# Designing an antibody Fv against a putative bacterial GCN5-related N-acetyltransferase

The binder covered a helical stretch and its following loop, together with the neighbouring strands, of a putative bacterial GCN5-related N-acetyltransferase. This surface mixed acidic side chains with aromatics and prolines.

Target: MVIPTTLCTQRLTLEPLTLADTQAIYTIAKERQSIEDFQYVARSVDDVKAWLEPSYHEPTQLVWVIRKQGQTIGLFEVCFEAEYSDLEDKVCRIGYFLDFRHHNQGYATEVLLAVRDWLFRDTDVERIEAGVTLRNIPSYRVLEKAGFIREKIVEGNWEWYGKFYDSAYYFLTKISIL

Starting Fv: VH: QVQLVQSGAEVKKPGSSVKVSCKASGGDSDTPGVSWVRQAPGQGLEWMGWIALTSGTTNYAQKFQGRVIITADESSNTAYMELNSLKSEDTAVYYCAKKEYEYIEKNNKKRIKTEDIWGQGTMVTVSS VL: DIVLTQTPLSLPVSLGDQASISCRSSQSHEDWPGYSQFHWYLQKPGQSPKLLIYKSSRRESGVPDRFSGSGSGTDFTLKISRVEAEDLGVYFCSQITRMGVMTFGAGTKLELK

Folding the sequences together gives this model.
């Protein structure tokens, strides 16, 4: 089990989420472009709080806020498997989003590389997994730049406003990047 | 060992309200919260909402929005579910449920042991 | 709105039979920043539901290995290789979102012929 810590990149800081971050996340998530990118509708700050609250208390989930010079620009999450008895799972799942105003600056790749390296260096993780809708080309390009390999495509497994989307699932193993 | 103990059965008239309690005993700690689930006689399970015990943050099922109030008393480890404007179709067994996490050490590594815990259920009968 | 469809709703068996229960989600998607989890519960007469299989295929502590779960995406299956008397009851599939929202199937009653 991993204790969350602050991570630093060349330009960014990843700080463990607290409920004090709810307003900053709502400010990003309420934007129409963010709704399209994340496919989540936050009608109020309370929706974001309800969404974030279980993650903050869930010991198998790590959530960082991504900051540039003190400004919150997104989130990054790592979800570890919790087992009831003999935990030998060395697999985690990741997800992230960035404020669209900060896209195309290399920030997503920069954050992903830092978290990937930290997971393989400082935790027992041996395999990282991520899912993304197939139409989300920027997101899976970021995964590919970090060395992730597409494992499968699942047809029509994501619904958004009556339309069904295919998902691509990616993985990376510790051995793959040695 | 964590147990969830609920308040006793209740008989209510249409239009009234009921408040069911769920007390956690044994175990400890910073768990995510308590869910409320009901089951009408001979029917399936229906999620009503949940609450984070420490912050009081709630999330309600849309069907019950406006009729259900879920609260918690952190000092007594007790959650409450209040259902207002009762109708005959609200006759059901009401359950509380939670996950309990325990940090354990195995092979010189810290691990998480997870347990899914349900209360015994509270029968609420709505009849004239 | 997620709807879980269980089939069959009633499954008459003889002891020692194999049993298979299916659950299909109307919308198999995962809430960001996590994945929805699929679980199976058993409710015996007069008892609270008990977790049987979590995360689609993992047996809860004390669950016999004659129970197996499988599936991903929209389609999930619970199998019992040899039904015993203690296995009788109602089986519910469940999808639980990261936000703690629980959806349940209608249930499958496993009962003697």
């Amino acid at each position: 089990m991993v204790i969350p810590t602050t991570l630093c990149t060349q330009r960014l800081t990843l700080e463990p989420l607290t409920l004090a971050d709810t307003q900053a996340i709502y400010t990003i998530a309420k934007e129409r472009q963010s709704i399209e990118d994340f496919q989540y509708v936050a009608r109020s700050v309370d929706d974001v709080k309800a969404w974030l609250e279980p993650s903050y208390h869930e010991p198998t989930q790590l959530v960082w806020v991504i900051r540039k010079q003190g400004q919150t620009i997104g989130l990054f999450e790592v979800c570890f498997e919790a087992e009831y008895s003999d935990l030998e799972d060395k697999v985690c799942r990741i997800g992230y989003f960035l404020d669209f105003r900060h896209h195309n600056q290399g920030y997503a790749t920069e954050v992903l590389l830092a978290v990937r390296d930290w997971l393989f260096r400082d935790t027992d993780v041996e395999r990282i997994e991520a899912g993304v809708t197939l139409r989300n080309i920027p997101s899976y390009r970021v995964l590919e730049k970090a060395g992730f390999i597409r494992e499968k495509i699942v047809e029509g497994n994501w619904e958004w406003y009556g339309k069904f989307y295919d998902s691509a699932y990616y993985f990376l193993t510790k051995i793959s990047i040695l | 060992q964590v147990q969830l103990v609920q308040s006793g059965a209740e008989v209510k008239k249409p239009g009234s309200s009921v408040k069911v309690s769920c007390k956690a005993s044994g175990g400890d700690s910073d768990t995510p919260g308590v869910s409320w689930v009901r089951q009408a006689p001979g029917q399936g399970l229906e999620w009503m909402g949940w609450i984070a015990l420490t912050s009081g943050t709630t999330n309600y099922a849309q069907k019950f929005q406006g009729r259900v109030i879920i609260t918690a008393d952190e000092s007594s480890n007790t959650a409450y579910m209040e259902l207002n404007s009762l109708k005959s179709e609200d006759t059901a067994v009401y359950y509380c449920a939670k996950k309990e996490y325990e940090y354990i050490e195995k092979n010189n590594k810290k691990r998480i042991k997870t347990e899914d815990i349900w209360g015994q259920g509270t029968m609420v009968t709505v009849s004239s | 709105d997620i709807v879980l469809t269980q089939t069959p709703l009633s499954l008459p068996v003889s002891l020692g039979d194999q049993a298979s229960i299916s659950c299909r989600s109307s919308q198999s998607h995962e809430d960001w920043p996590g994945y929805s989890q699929f679980h199976w519960y058993l409710q015996k007469p007069g008892q609270s539901p008990k977790l049987l299989i979590y995360k689609s295929s993992r047996r809860e502590s004390g669950v016999p290995d004659r129970f197996s779960g499988s599936g991903s995406g929209t389609d999930f299956t619970l199998k019992i290789s040899r039904v015993e008397a203690e296995d009788l009851g109602v089986y519910f599939c469940s999808q639980i979102t990261r936000m703690g929202v629980m959806t349940f199937g209608a249930g499958t009653k496993l009962e003697l012929k």

Every structure and binding outcome here was computed, with no affinity measurement behind it. H: and L: mark the binder's heavy and light chains, unprefixed residues are the target's, and numbering is sequential along each chain.

## The light-chain loops and CDR-H3

Step 1 combined L:Tyr35 to Arg with L:Gly100 to Leu. The tyrosine had rested against Arg93, while the glycine had no steady contact. The predicted interaction gained strength over the starting design, making this the running best. L:Arg35 formed a salt bridge with Glu81, despite lying beside the like-charged Arg93, and L:Leu100 packed on Pro54. Either the charge pairing or the added nonpolar contact could have been responsible.

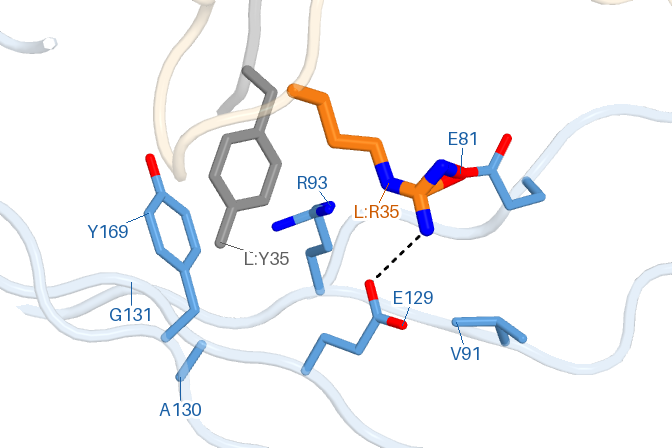
L:Tyr35 to Arg near Glu81 and Arg93, with the old side chain gray, the new one orange and target residues blue. The close-ups each come from a single predicted structure, whose polar contacts are dashed; the discussion ignores those that don't recur across predictions.

Step 2 made H:Tyr103 to Ser, H:Asn107 to Lys and H:Ile112 to Thr. The old residues had respectively grazed Pro59, hydrogen-bonded to Glu88, and packed on Pro59 and Thr60. Introducing the three was predicted to leave binding intact, and they were not kept. H:Ser103 had no steady contact, H:Lys107 formed a salt bridge with Glu88, and H:Thr112 hydrogen-bonded to the backbones of Met1 and Glu83. Polar gains may have offset lost packing.

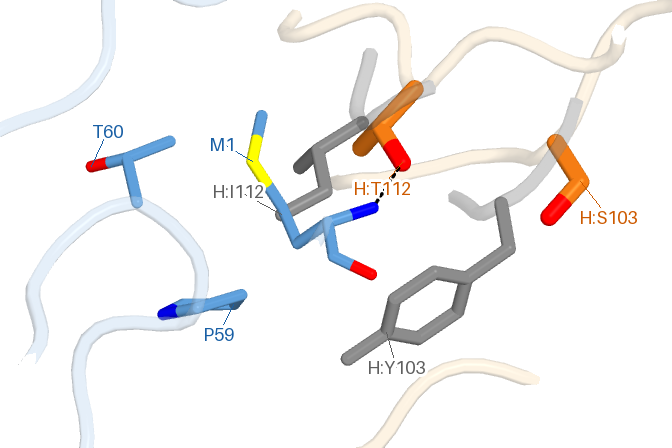
H:Ile112 to Thr and H:Tyr103 to Ser, with Met1, Pro59 and Thr60.

## CDR-H1 and the area around Glu81

Step 3 changed H:Asp28, which had no steady target contact, to Pro. Afterwards the binder was expected to bind as before, so the running best stood. The proline made no lasting contact either, suggesting that this position contributed little.

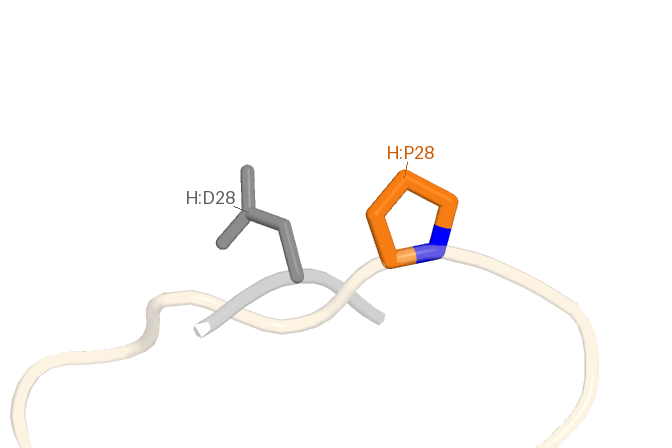
H:Asp28 to Pro, with the old binder laid onto the new pose and no target residue close enough to draw.

Step 4 tried H:Lys99 to Tyr, H:Asn107 to His and L:Arg35 to Asn. The lysine had brushed Glu58, the asparagine had hydrogen-bonded to Glu88, and the arginine had paired with Glu81. Given these mutations, the binder was expected to bind far worse. No reliable pose emerged. Removing positive charges beside glutamates was a plausible cause, though no mutation was isolated.

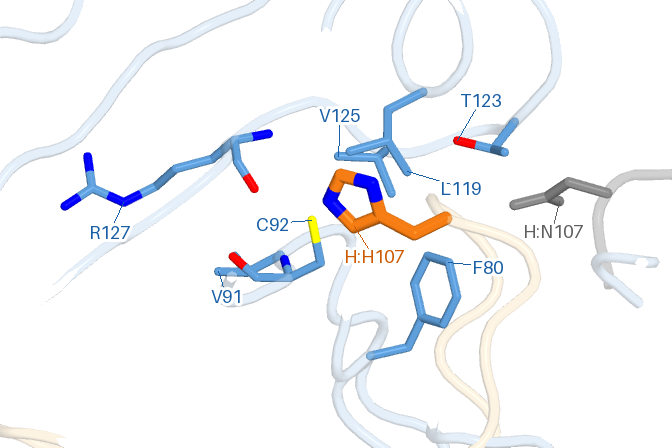
H:Asn107 to His, with the variant laid onto the earlier design's pose near Phe80, Thr123, Val125 and Arg127.

Step 5 changed L:Tyr54, a framework residue with no steady contact, to Leu. In this variant the modelled bond with the target was about as strong as in the running best, which stayed. The leucine packed on Tyr84, apparently too peripheral a contact to matter.

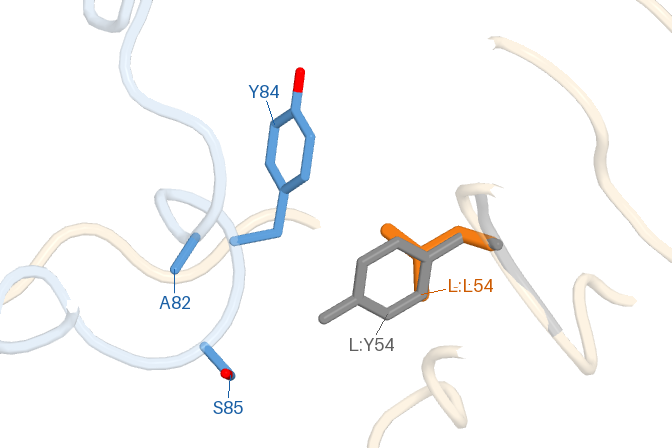
L:Tyr54 to Leu beside Ala82, Tyr84 and Ser85.

Step 6 paired H:Trp50 to Asn with L:Arg35 to Val. The tryptophan had lain against Glu53, and the arginine had bridged to Glu81. This variant was dropped, as it was predicted to bind worse. Its placement on the target was uncertain, so blame could not be divided between the lost aromatic surface and the lost charge.

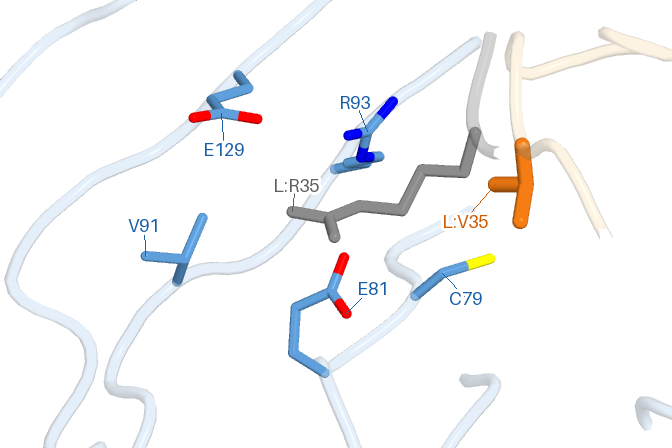
L:Arg35 to Val near Cys79, Glu81 and Arg93.

## Around Trp51 and the strands

Step 7 combined H:Tyr103 to Val with L:Arg98 to Tyr. H:Tyr103 had only skimmed Pro59. L:Arg98 had packed on Trp51, hydrogen-bonded to its backbone and to Ser55, and formed a salt bridge with Glu77. The computed interaction lost strength against the running best, and no dependable pose was found. Because serine had been tolerated at H:103 in step 2, losing the arginine's polar network was the likelier cause.

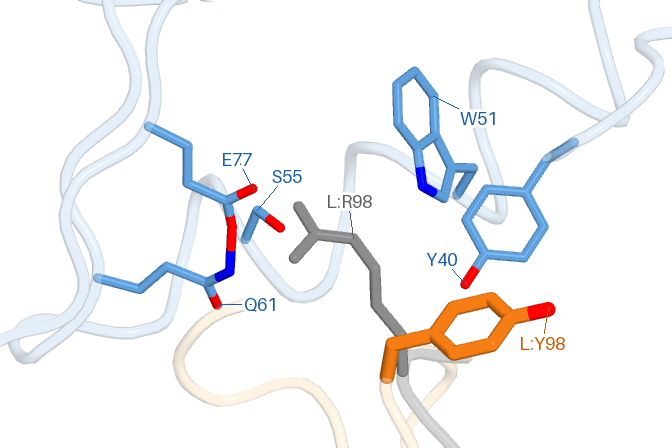
L:Arg98 to Tyr among Trp51, Ser55, Gln61 and Glu77.

Step 8 changed L:Pro33, then packed on Ile94, to Val. Introducing valine was predicted to leave binding much as it was, and proline stayed. The valine touched Glu77, Ile94 and Gly95, so another compact nonpolar residue seemed to fit.

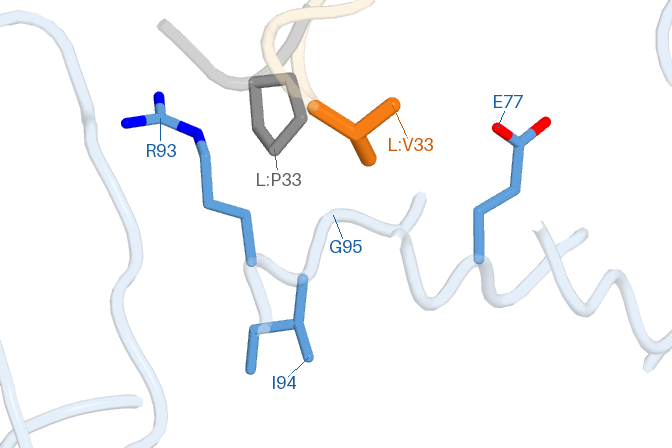
L:Pro33 to Val against Glu77, Ile94 and Gly95.

Step 9 made H:Thr114 to Glu, L:Glu30 to Asp and L:Gly34 to Gln. The threonine had grazed Ala82, the glutamate had hydrogen-bonded to Tyr169, and the glycine had brushed Arg93. After these mutations the binder was predicted to bind more tightly, and all three entered the running best. L:Gln34 packed on Trp158, a possible source of the gain. The other contacts explained little: L:Asp30 only skimmed Arg93 and Tyr169, and H:Glu114 sat near the like charges of Glu58 and Glu83.

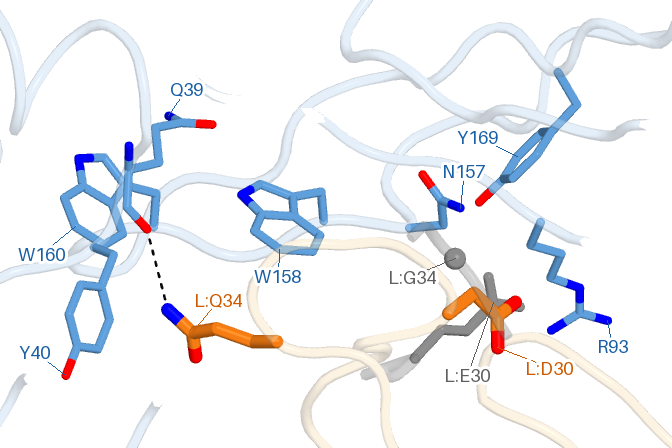
L:Glu30 to Asp and L:Gly34 to Gln, with Arg93, Trp158 and Tyr169.

Step 10 tried H:Pro32 to Ala, H:Ile104 to Tyr and L:Asp31 to Gln. The proline had packed on His57, the isoleucine had no steady contact, and the aspartate had hydrogen-bonded to the Gly131 backbone. Given this set, the binder was expected to bind no differently, so it was set aside. L:Gln31 hydrogen-bonded to Ser167 and the backbones of Val132 and Thr133, H:Ala32 scarcely reached His57, and H:Tyr104 stayed clear. The new hydrogen bonds may have merely repaid the cost of shedding water.

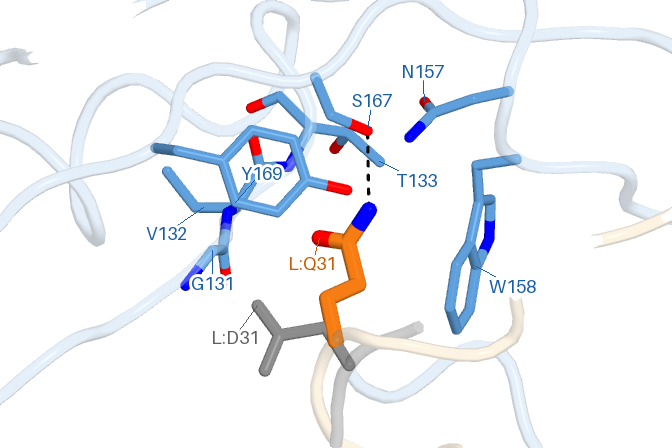
L:Asp31 to Gln near Gly131, Val132, Thr133 and Ser167.

Step 11 combined H:Thr57 to His, L:Trp32 to Glu and L:Pro33 to Tyr. The threonine had touched Lys49 and hydrogen-bonded to Glu53. The tryptophan had nestled among Trp51, Leu75, Glu77, Gly95 and Tyr96, while the proline had packed on Trp51 and Trp158, with a backbone hydrogen bond to Trp51. The predicted bond was far weaker than in the running best, with no trustworthy pose. Putting a carboxylate in a largely nonpolar site beside Glu77 was probably costly, although the other mutations could have contributed.

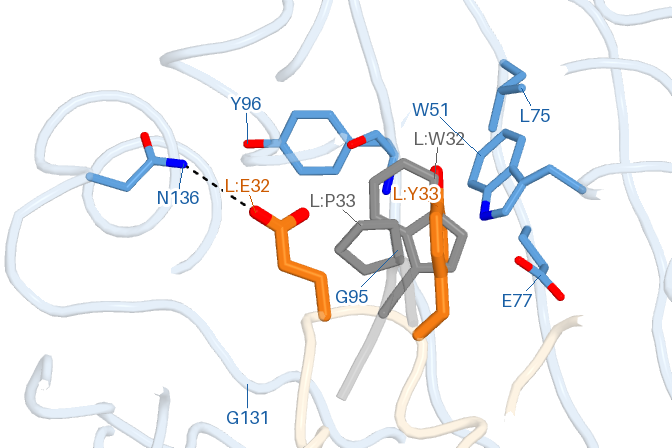
L:Trp32 to Glu and L:Pro33 to Tyr near Trp51, Leu75, Glu77 and Tyr96.

Step 12 made L:His29 to Leu, L:Pro33 to Tyr and L:Lys55 to Tyr. The histidine had packed on Trp158, the proline on Trp51 and Trp158, and the lysine had formed a salt bridge with Glu83. The variant was predicted to bind far worse and was dropped. L:Leu29 lost steady contact, L:Tyr33 lay against Phe38 instead, and L:Tyr55 rested on Glu81 and Ala82. Tyrosine may have been too bulky at L:33, but it was never tested alone.

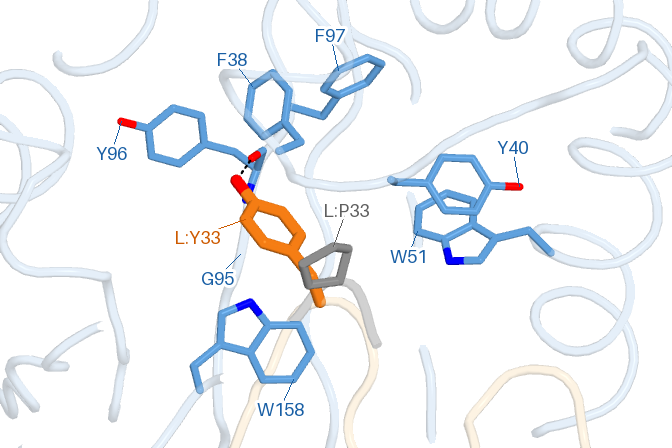
L:Pro33 to Tyr with Phe38, Trp51 and Trp158.

## The Glu83 edge and the helix face

Step 13 changed only L:Lys55, the partner of Glu83, to Leu. The modelled interaction kept the strength of the running best, and the lysine was retained. The leucine made no steady contact, while L:Asp30 gained a salt bridge with Arg93. The Glu83 pairing thus looked dispensable, and its loss alone was unlikely to explain step 12.

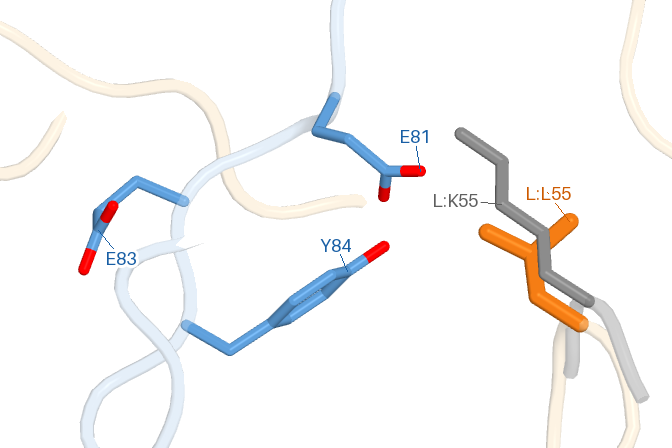
L:Lys55 to Leu near Glu81, Glu83 and Tyr84.

Step 14 changed H:Gly33, which had no steady contact, to Phe. Introducing it was predicted to raise binding greatly, and it became the running best. The ring packed on Glu53, Pro54 and His57, and H:Trp50 gained contact with Ala50. Phenylalanine probably filled a space that glycine had left open against the helix.

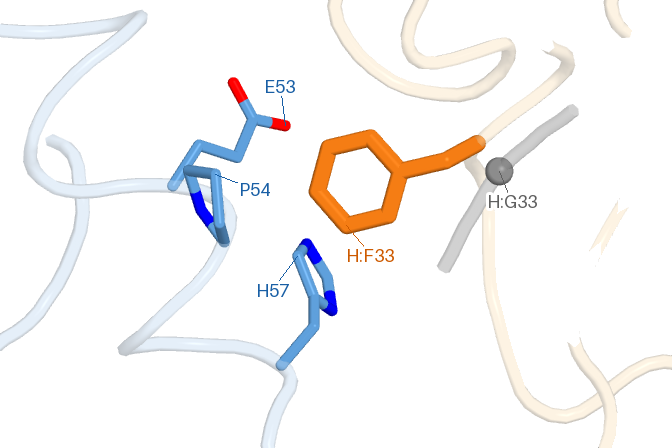
H:Gly33 to Phe against Glu53, Pro54 and His57.

Step 15 changed L:Met99, which packed on Ala50 and Trp51, to Ser. Afterwards the binder was predicted to bind as before, and methionine stayed. Serine only brushed Ala50, Trp51 and Pro54, suggesting that a long side chain was not essential here.

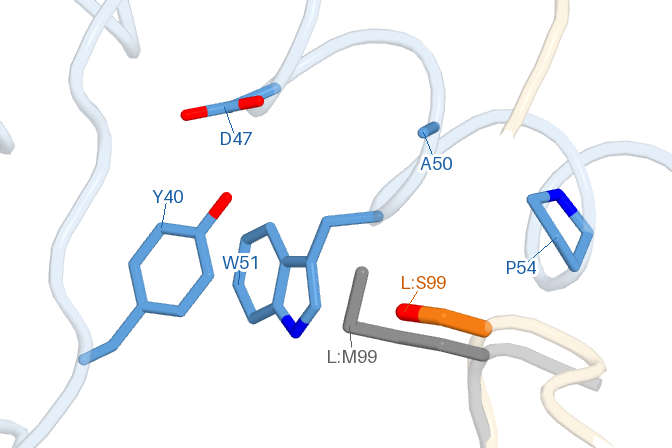
L:Met99 to Ser beside Ala50, Trp51 and Pro54.

Step 16 paired H:Phe33 to Tyr with L:Pro33 to Asn. The phenylalanine had covered Glu53, Pro54 and His57. The proline by then sat against Glu77, Cys79, Arg93, Ile94 and Gly95. Given both mutations, the binder was expected to bind far worse. The pose shifted: H:Tyr33 hydrogen-bonded to the Glu53 backbone but left Pro54, and L:Asn33 barely reached Gly95. Added polarity at either packing site could have been the cause.

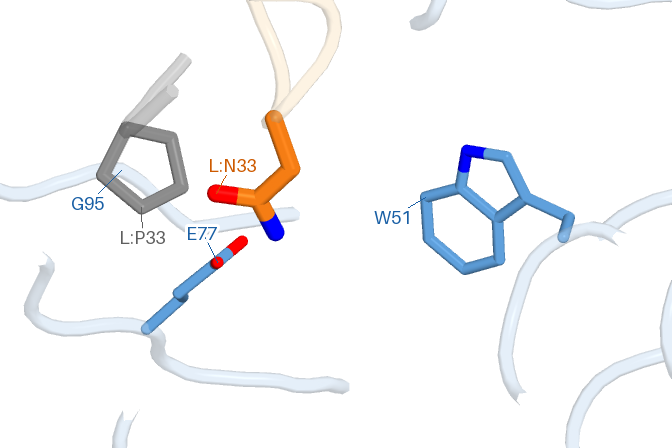
L:Pro33 to Asn near Trp51, Glu77 and Gly95, with the old binder laid onto the new pose.

Step 17 made H:Pro32 to Asp, H:Thr57 to Ile and L:Arg35 to Leu. The proline had touched His57, the threonine had packed on Lys49 and Ala50 and hydrogen-bonded to Glu53, and the arginine had paired with Glu81. The computed bond was far weaker than in the running best. In a shifted pose, H:Asp32 still touched His57, H:Ile57 packed without the hydrogen bond, and L:Leu35 rested on Arg93 without the salt bridge. H:Lys99 also lost its pairing with Glu58. Packing apparently could not replace these polar links.

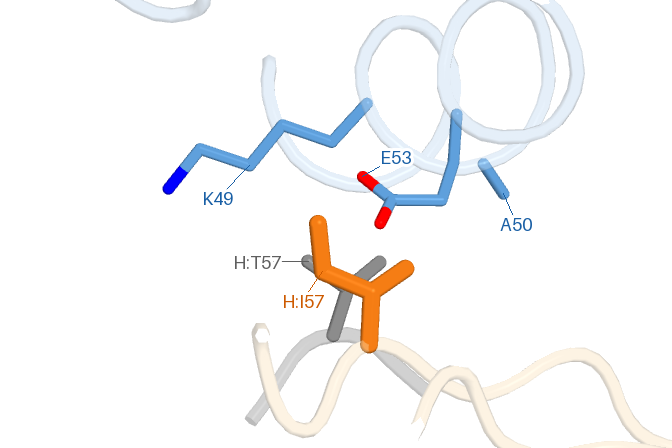
H:Thr57 to Ile against Lys49, Ala50 and Glu53.

## What the target wants from a binder

The overall best came from step 14 and was predicted to bind far better than the start. It carried H:Gly33 to Phe, H:Thr114 to Glu, L:Glu30 to Asp, L:Gly34 to Gln, L:Tyr35 to Arg and L:Gly100 to Leu.

Final Fv: VH: QVQLVQSGAEVKKPGSSVKVSCKASGGDSDTPFVSWVRQAPGQGLEWMGWIALTSGTTNYAQKFQGRVIITADESSNTAYMELNSLKSEDTAVYYCAKKEYEYIEKNNKKRIKEEDIWGQGTMVTVSS VL: DIVLTQTPLSLPVSLGDQASISCRSSQSHDDWPQRSQFHWYLQKPGQSPKLLIYKSSRRESGVPDRFSGSGSGTDFTLKISRVEAEDLGVYFCSQITRMLVMTFGAGTKLELK

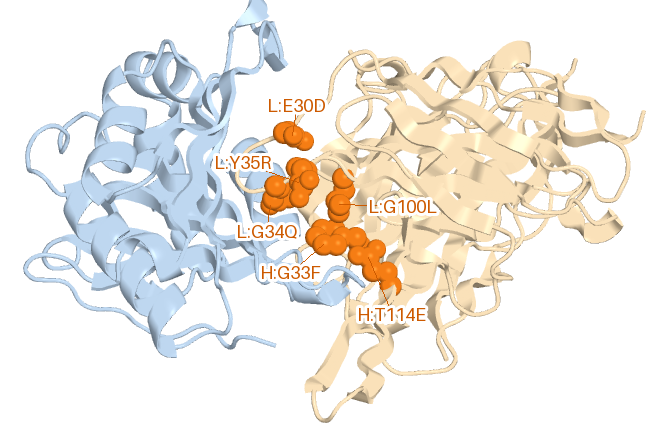
The final complex, with the target pale blue, the binder pale orange and side chains that differ from the start as orange spheres.

The predictions favored nonpolar cover on the helix, most clearly phenylalanine at H:33 over Glu53, Pro54 and His57, flanked by H:Trp50 and L:Leu100. On the strands they favored tryptophan at L:32 and a compact nonpolar residue at L:33.

Around this packing they favored complementary polar groups: L:Arg35 for Glu81, L:Arg98 for Glu77 and Ser55, H:Lys99 for Glu58, and H:Thr57 for Glu53. In the final model, L:Asp30 also paired with Arg93, and L:Gln34 hydrogen-bonded to Gln61. Apart from H:Phe33, these preferences rested mostly on contacts and combined mutations.

Substitutions at H:28, L:54, L:55 and L:99 made little predicted difference. The predictions argued against stripping the charge from L:35 or L:98, putting an acid at L:32, or placing a bulky or polar residue at L:33.